Reshaping a minibinder against an Enterococcus DUF739 protein

The starting design is a 77-residue minibinder that lays its first helix across a DUF739 domain-containing protein from Enterococcus, with its second helix touching one edge. All structures and binding effects here are computed, and none has been measured.

Target: MRFDYDALLEKINVRFGSVLLFSLCNSISDSDWIDVMSGKMFFEQSQIEEICLLLAIDGQEVGEYFFKEKIKFS

Starting binder: MLEEVLQKIAISLYYIIVLLEIFREMMDELENSDDPEEEIEELIIMARKIRSNVRYLIRLLKELGVVYREEVREERQ

Here is the predicted structure of the unmutated complex.
């Protein structure tokens, strides 16, 4: 898995209470969400746009929430 | 309106940069591959994705030009 989504998940929990509740408010399928979180695929640009709108993430913050690389020395 | 277009452009640019970094890594893997056929197919798919996202960025830049021109005109009046 290449990207660290911890900041994104924290913001979801603060704003919506849970990923489940967030899923009721967005158009991202559960299967797409699972595939992205597991590293099988990346978010599409339209999905990032929607998430940023729902969570009030500024375009300059996109790297922090979506493209923060994981520490790869485990 | 102007802020919305600028936000989409910022997202688009960041996304394209990430796709290009992934593409470069895929090219490095190809150079070390004994069986490159599948890797070449994946590279072609990624190149088309990059092309699609660049086309979107161009459309956003055209929209920015329209919005910016109207904003400057209104400020002068």
């Amino acid at each position: 898995m290449r990207f660290d989504y911890d900041a994104l998940l924290e913001k979801i929990n603060v704003r919506f209470g849970s990923v489940l509740l967030f899923s009721l408010c967005n158009s991202i399928s559960d299967s797409d969400w699972i595939d992205v979180m597991s590293g099988k695929m990346f978010f599409e640009q339209s999905q990032i746009e929607e998430i940023c709108l729902l969570l009030a993430i500024d375009g300059q913050e996109v790297g922090e929430y979506f493209f923060k690389e994981k520490i790869k020395f485990s | 309106m102007l802020e919305e277009v600028l936000q989409k452009i910022a997202i688009s640019l960041y996304y394209i940069i990430v796709l290009l970094e992934i593409f470069r890594e895929m090219m490095d893997e190809l150079e070390n591959s004994d069986d490159p056929e599948e890797e070449i197919e994946e590279l072609i798919i990624m190149a088309r994705k990059i092309r699609s996202n660049v086309r979107y960025l161009i459309r956003l830049l055209k929209e920015l030009g329209v919005v910016y021109r109207e904003e400057v005109r209104e400020e002068r009046q």

Along the first helix, binder I11, Y14 and Y15 cover a mostly nonpolar patch that includes target I48, V62 and F67. Binder Q7 hydrogen-bonds to the target's backbone at one end, and E25 pairs with target R2 at the other. From the second helix, K49 and Y56 reach target E44 and E49, respectively. Each mutant is made from the baseline, the best binder so far, and compared with it.

Is A10Q+V18I+E21K worth synthesizing for tighter binding? Binder A10 rests on target G59 and V18 on target F67, while E21 has no lasting partner. No, predicted binding is far worse. The mutant has no reliable placement on the target, and the blame cannot be divided among its mutations.

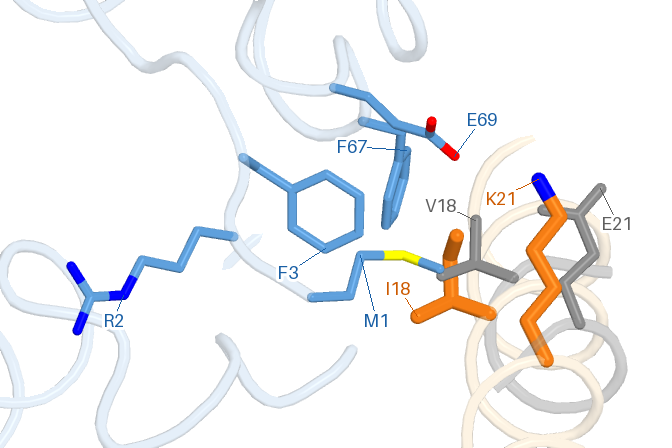
V18I and E21K near target R2, F3, F67 and E69, with old side chains in gray, new ones in orange and target residues in blue. The close-ups each come from a single predicted structure, whose polar contacts are dashed; a bond that most other predictions lack is treated as absent in the text.

True or false: K8F would boost affinity, given that the lysine only grazes target Q45 and E49. False; predicted affinity falls sharply. No convincing complex emerges, and the lysine's faint contacts do little to explain why.

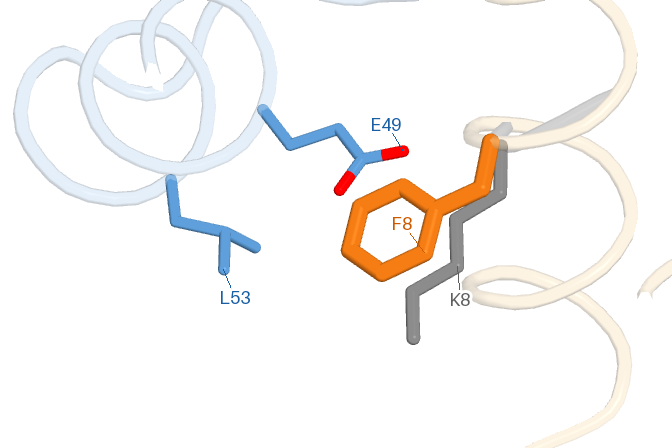
K8F beside target E49 and L53.

Would Y15L disrupt binding? The tyrosine hydrogen-bonds to the backbone of target F43 and lies against F43, E44, Q45, I48 and F67. No, it enhances predicted binding and joins the baseline. Leucine keeps only target Q45, I48 and F67, and binder K49 loses its salt bridge, but binder K8 and S12 gain backbone hydrogen bonds to target Q45, which binder I11 now touches too. The smaller side chain probably lets the helix settle against that glutamine.

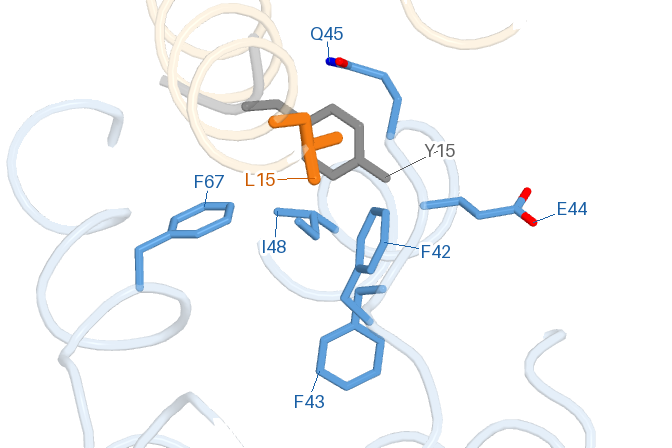
Y15L among target F43, E44, Q45, I48 and F67.

Is K8F worth making on this baseline, where K8 has its backbone bond to target Q45 and leans on target E49? No, it is expected to bind worse. Phenylalanine keeps both interactions, and a few contacts appear elsewhere, so the interface offers no clear reason for the decline.

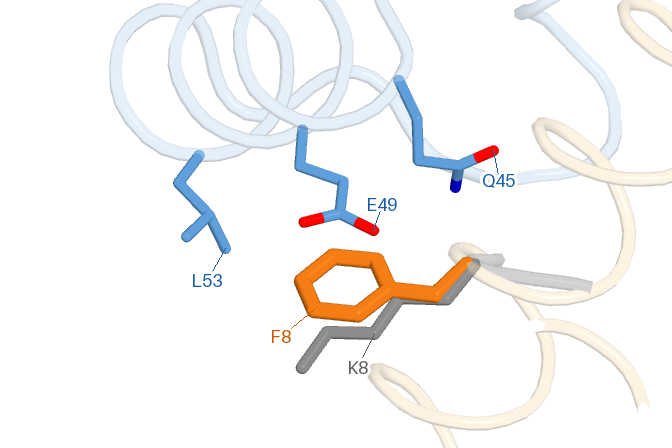
K8F with target Q45, E49 and L53.

True or false: affinity would rise with N53G, at a second-helix position that just brushes target Q45. False; computed affinity drops steeply. Glycine makes no regular contact, but losing so light a touch seems too little to account for this. More likely, its flexibility destabilizes the binder's helix.

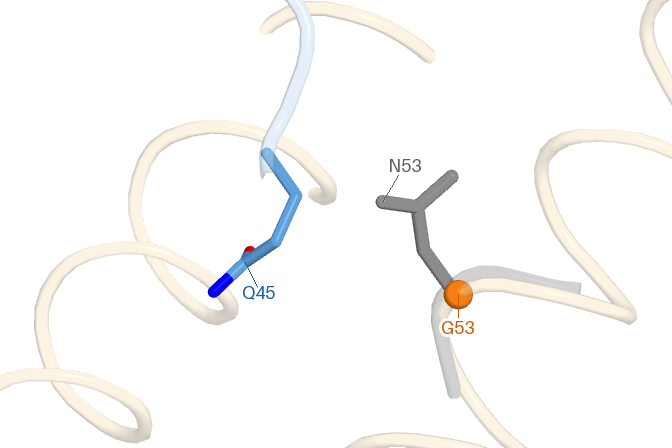
N53G near target Q45.

Would Y56H disrupt binding, given that the tyrosine rests on target Q45 and hydrogen-bonds to target E49? Yes, modelled binding weakens. Histidine still meets Q45 but loses the bond, probably because it cannot reach as far as the tyrosine hydroxyl.

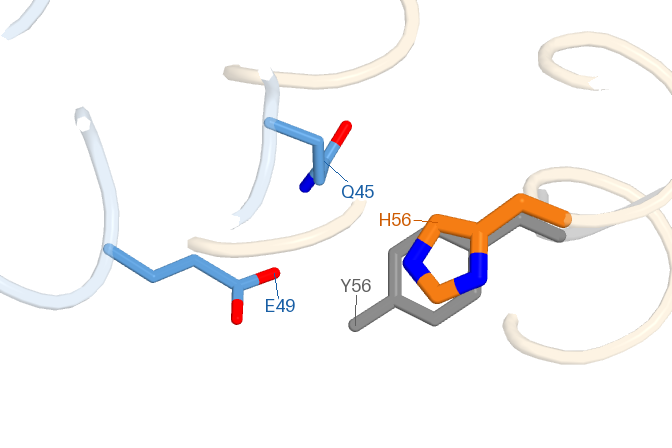
Y56H facing target Q45 and E49.

Is V18M a good candidate for tighter binding? The valine now sits against target F3 and F67. Yes, it is predicted to bind better, and it is carried forward. Methionine touches target F3 and F42. A longer, flexible, nonpolar side chain plausibly fits among these aromatic rings better than a short, branched one.

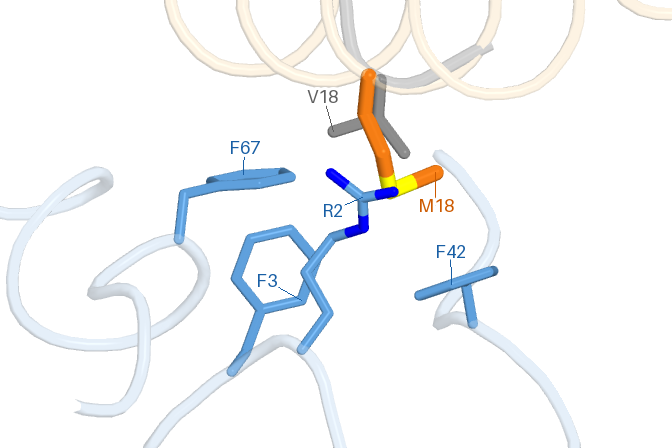
V18M among target F3, F42 and F67.

True or false: with M18 in place, K8F would raise affinity. The lysine still touches target E49 and bonds through its backbone to target Q45. False; predicted affinity is far lower. The binder finds no dependable position, leaving no contacts to explain the loss.

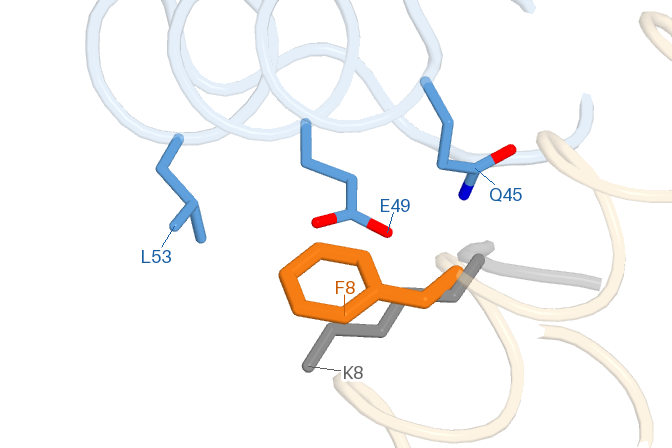
K8F next to target Q45, E49 and L53.

Would Y56K disrupt binding? Here the tyrosine lies against target Q45 and E49 and hydrogen-bonds to the latter. Yes, binding is predicted to suffer. Lysine could in principle pair with the glutamate, but it only skims Q45. As with histidine, the result suggests that tyrosine's ring and hydroxyl together suit this spot.

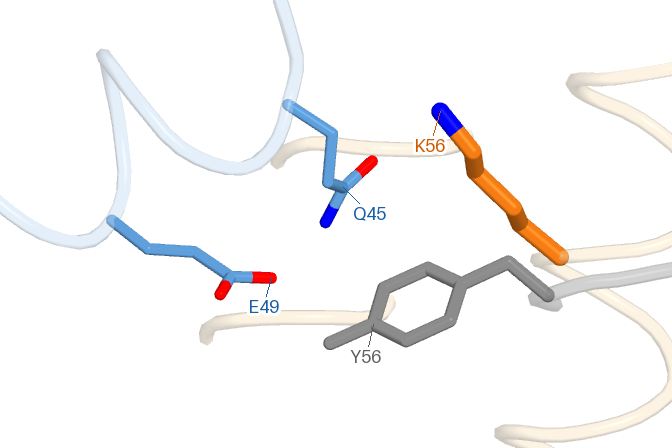
Y56K near target Q45 and E49.

Is M18R, which replaces the methionine against target F3 and F42, worth synthesizing? No, it is expected to bind much worse. Arginine touches target F3 and F67 and forms a salt bridge with target E69, while an unfavorable approach between binder E21 and E69 disappears. Those gains apparently cannot repay losing the F42 contact and placing a charge among phenylalanines.

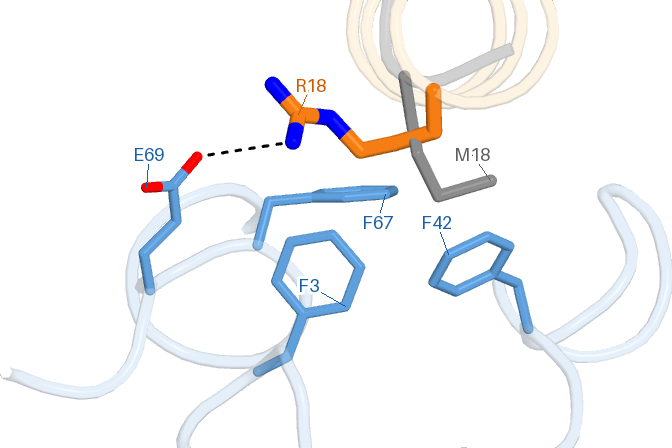
M18R with target F3, F42, F67 and E69.

True or false: K8L, at the lysine that meets target Q45 and E49, would improve affinity. False; computed affinity plunges, and no credible bound arrangement appears. Losing a positive charge near target E49 may contribute, though the contacts cannot establish that.

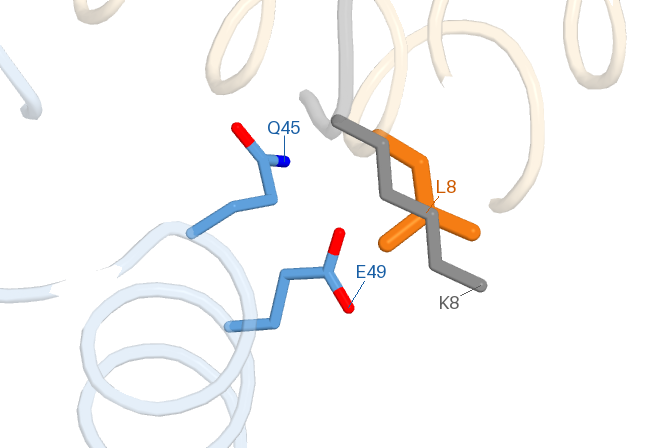
K8L beside target Q45 and E49.

Would Y14D disrupt binding, with the tyrosine spanning target V62, G63 and F67? Yes, severely, according to the prediction. The mutant has no well-defined place on the target. Aspartate probably leaves this nonpolar surface uncovered and brings it a charge that would rather stay in water.

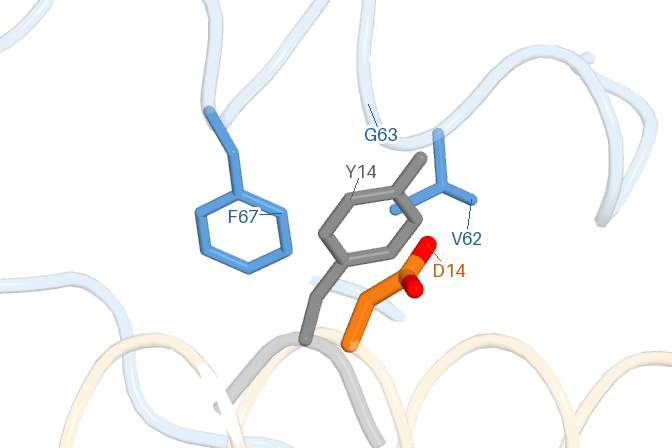
Y14D over target V62, G63 and F67.

Is A10S worth making, now that the alanine is only lightly in touch with target G59? No, predicted binding is worse. Serine grazes target G59 and Q60, and the binder shifts. Its Q7 and K8 now meet target L53, while K8 and I11 lose their hold on target Q45. That rearrangement may be the cost, though why serine prompts it is unclear.

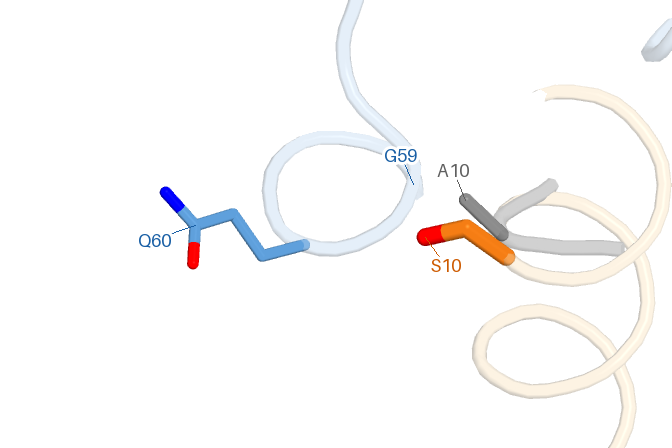
A10S near target G59 and Q60, with the old binder laid onto the new pose.

True or false: I11L would strengthen binding at the isoleucine nestled among target Q45, I48, E49 and V62. False; predicted affinity falls a long way, with no trustworthy complex. Leucine has the same size and greasiness but branches at a different carbon, so this site appears to select for shape.

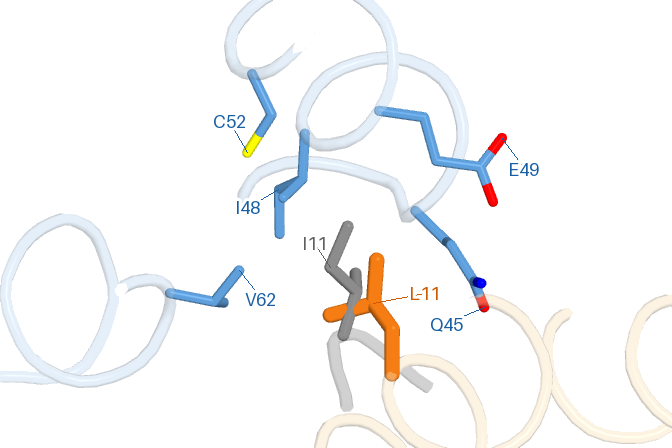
I11L among target Q45, I48, E49, C52 and V62.

Would E3K+L15Y+I22V disrupt binding? Binder E3 has no regular partner, L15 touches target Q45, I48 and F67, and I22 touches target F42. Yes, modelled binding declines. K3 gains a salt bridge with target D58, V22 keeps target F42, and Y15 hydrogen-bonds to target E44 but leaves I48 and F67. Binder K8, I11 and S12 lose the links to target Q45 that arrived with leucine. This makes the returning tyrosine a suspect, although the other mutations may contribute.

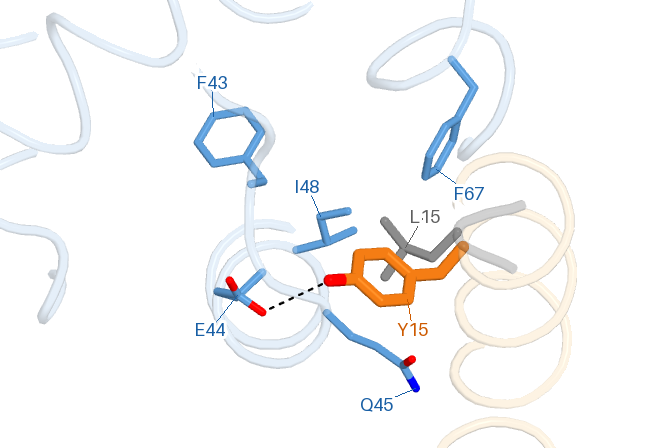
L15Y with target F43, E44, Q45, I48 and F67.

Is I11F, again at the isoleucine between target Q45, I48, E49 and V62, a route to tighter binding? No, it is expected to bind far worse. Phenylalanine reaches the same residues, but the binder moves. Its L19 and I22 gain contacts with target F67, while Q7 loses its hydrogen bond and K8 leaves target E49. The ring is probably too bulky for the space that isoleucine fills.

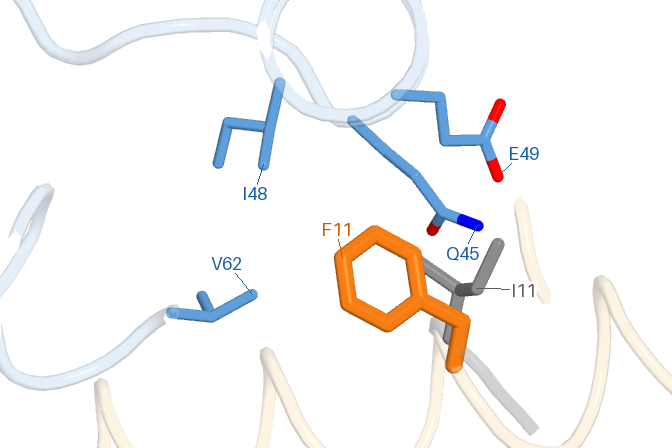
I11F among target Q45, I48, E49 and V62, with the old binder laid onto the new pose.

True or false: Q77N, at the binder's last residue, which has no persistent target contact, would boost affinity. False; predicted affinity stays about level, and the baseline keeps Q77. Asparagine also stays clear of the target, as one might expect of a conservative swap outside the interface.

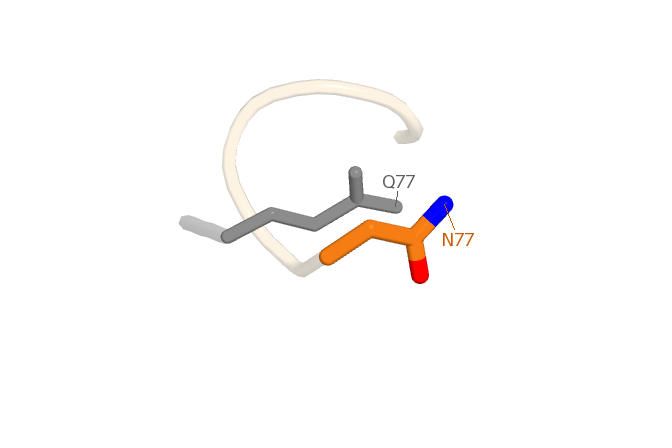
Q77N, with no target residue close enough to be drawn.

Would Q7L+K8F+A10T disrupt binding? Binder Q7 hydrogen-bonds to the backbone of target I57 and touches G59, K8 meets target Q45 and E49, and A10 grazes target G59. No, predicted binding improves, and all three mutations are kept. L7 gives up the hydrogen bond and lies against target C52 and D58. F8 keeps the lysine's interactions and adds target L53, which binder E4 now touches too, and T10 sits more firmly on target G59. Together they plausibly extend the nonpolar seal at this end. No single mutation can take the credit, and since K8F alone was unfavorable each time, it seems to depend on its neighbors.

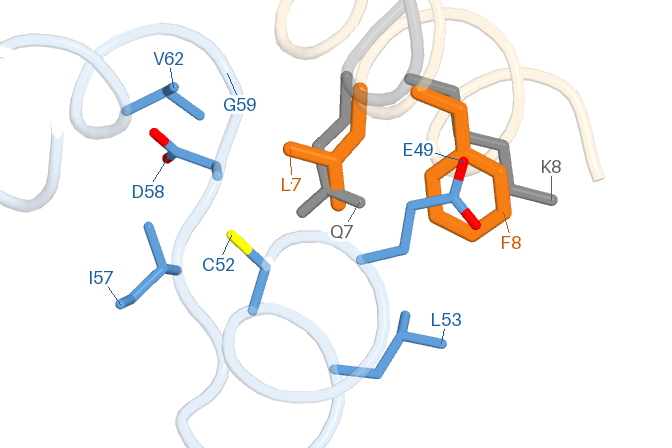
Q7L and K8F near target E49, C52, L53, I57 and D58.

That mutant is the best design overall. It differs from the start by Q7L+K8F+A10T+Y15L+V18M and is predicted to bind far better, with a confidently modelled interface.

Final binder: MLEEVLLFITISLYLIIMLLEIFREMMDELENSDDPEEEIEELIIMARKIRSNVRYLIRLLKELGVVYREEVREERQ

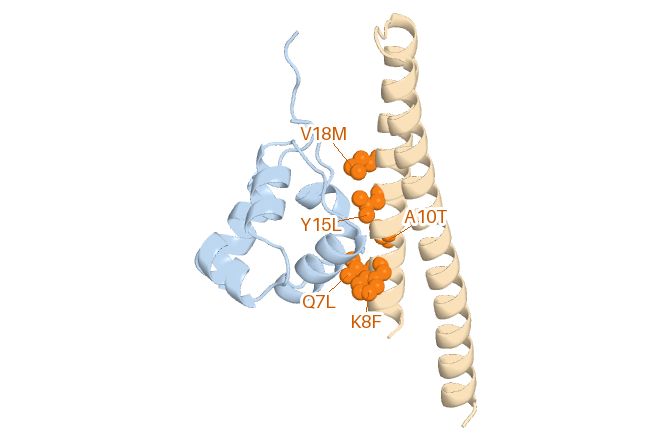
The whole final complex, with the target in pale blue, the binder in pale orange and the side chains that differ from the start as orange spheres.

The predictions favor a helix with a closely fitted nonpolar face. At its center, they prefer isoleucine at binder position 11, against target I48 and V62, and tyrosine at 14, across target V62, G63 and F67. Leucine at 15 appears to leave room for backbone hydrogen bonds from positions 8 and 12 to target Q45. Methionine at 18 suits target F3, F42 and F67, all of which it touches in the final complex. L7, F8 and T10 are favored as a set, covering target C52, L53 and G59. On the second helix, tyrosine at 56 is preferred for reaching target E49. Binder E21 and E25 end up paired with target R2, though neither was tested alone.

The same predictions argue against charges at binder positions 14 and 18, leucine or phenylalanine at 11, glycine at 53, and histidine or lysine at 56. They also discourage serine at 10 and a nonpolar replacement for K8 made on its own. On this target, a new salt bridge or hydrogen bond does not appear to make up for a poorer fit to the nonpolar surface.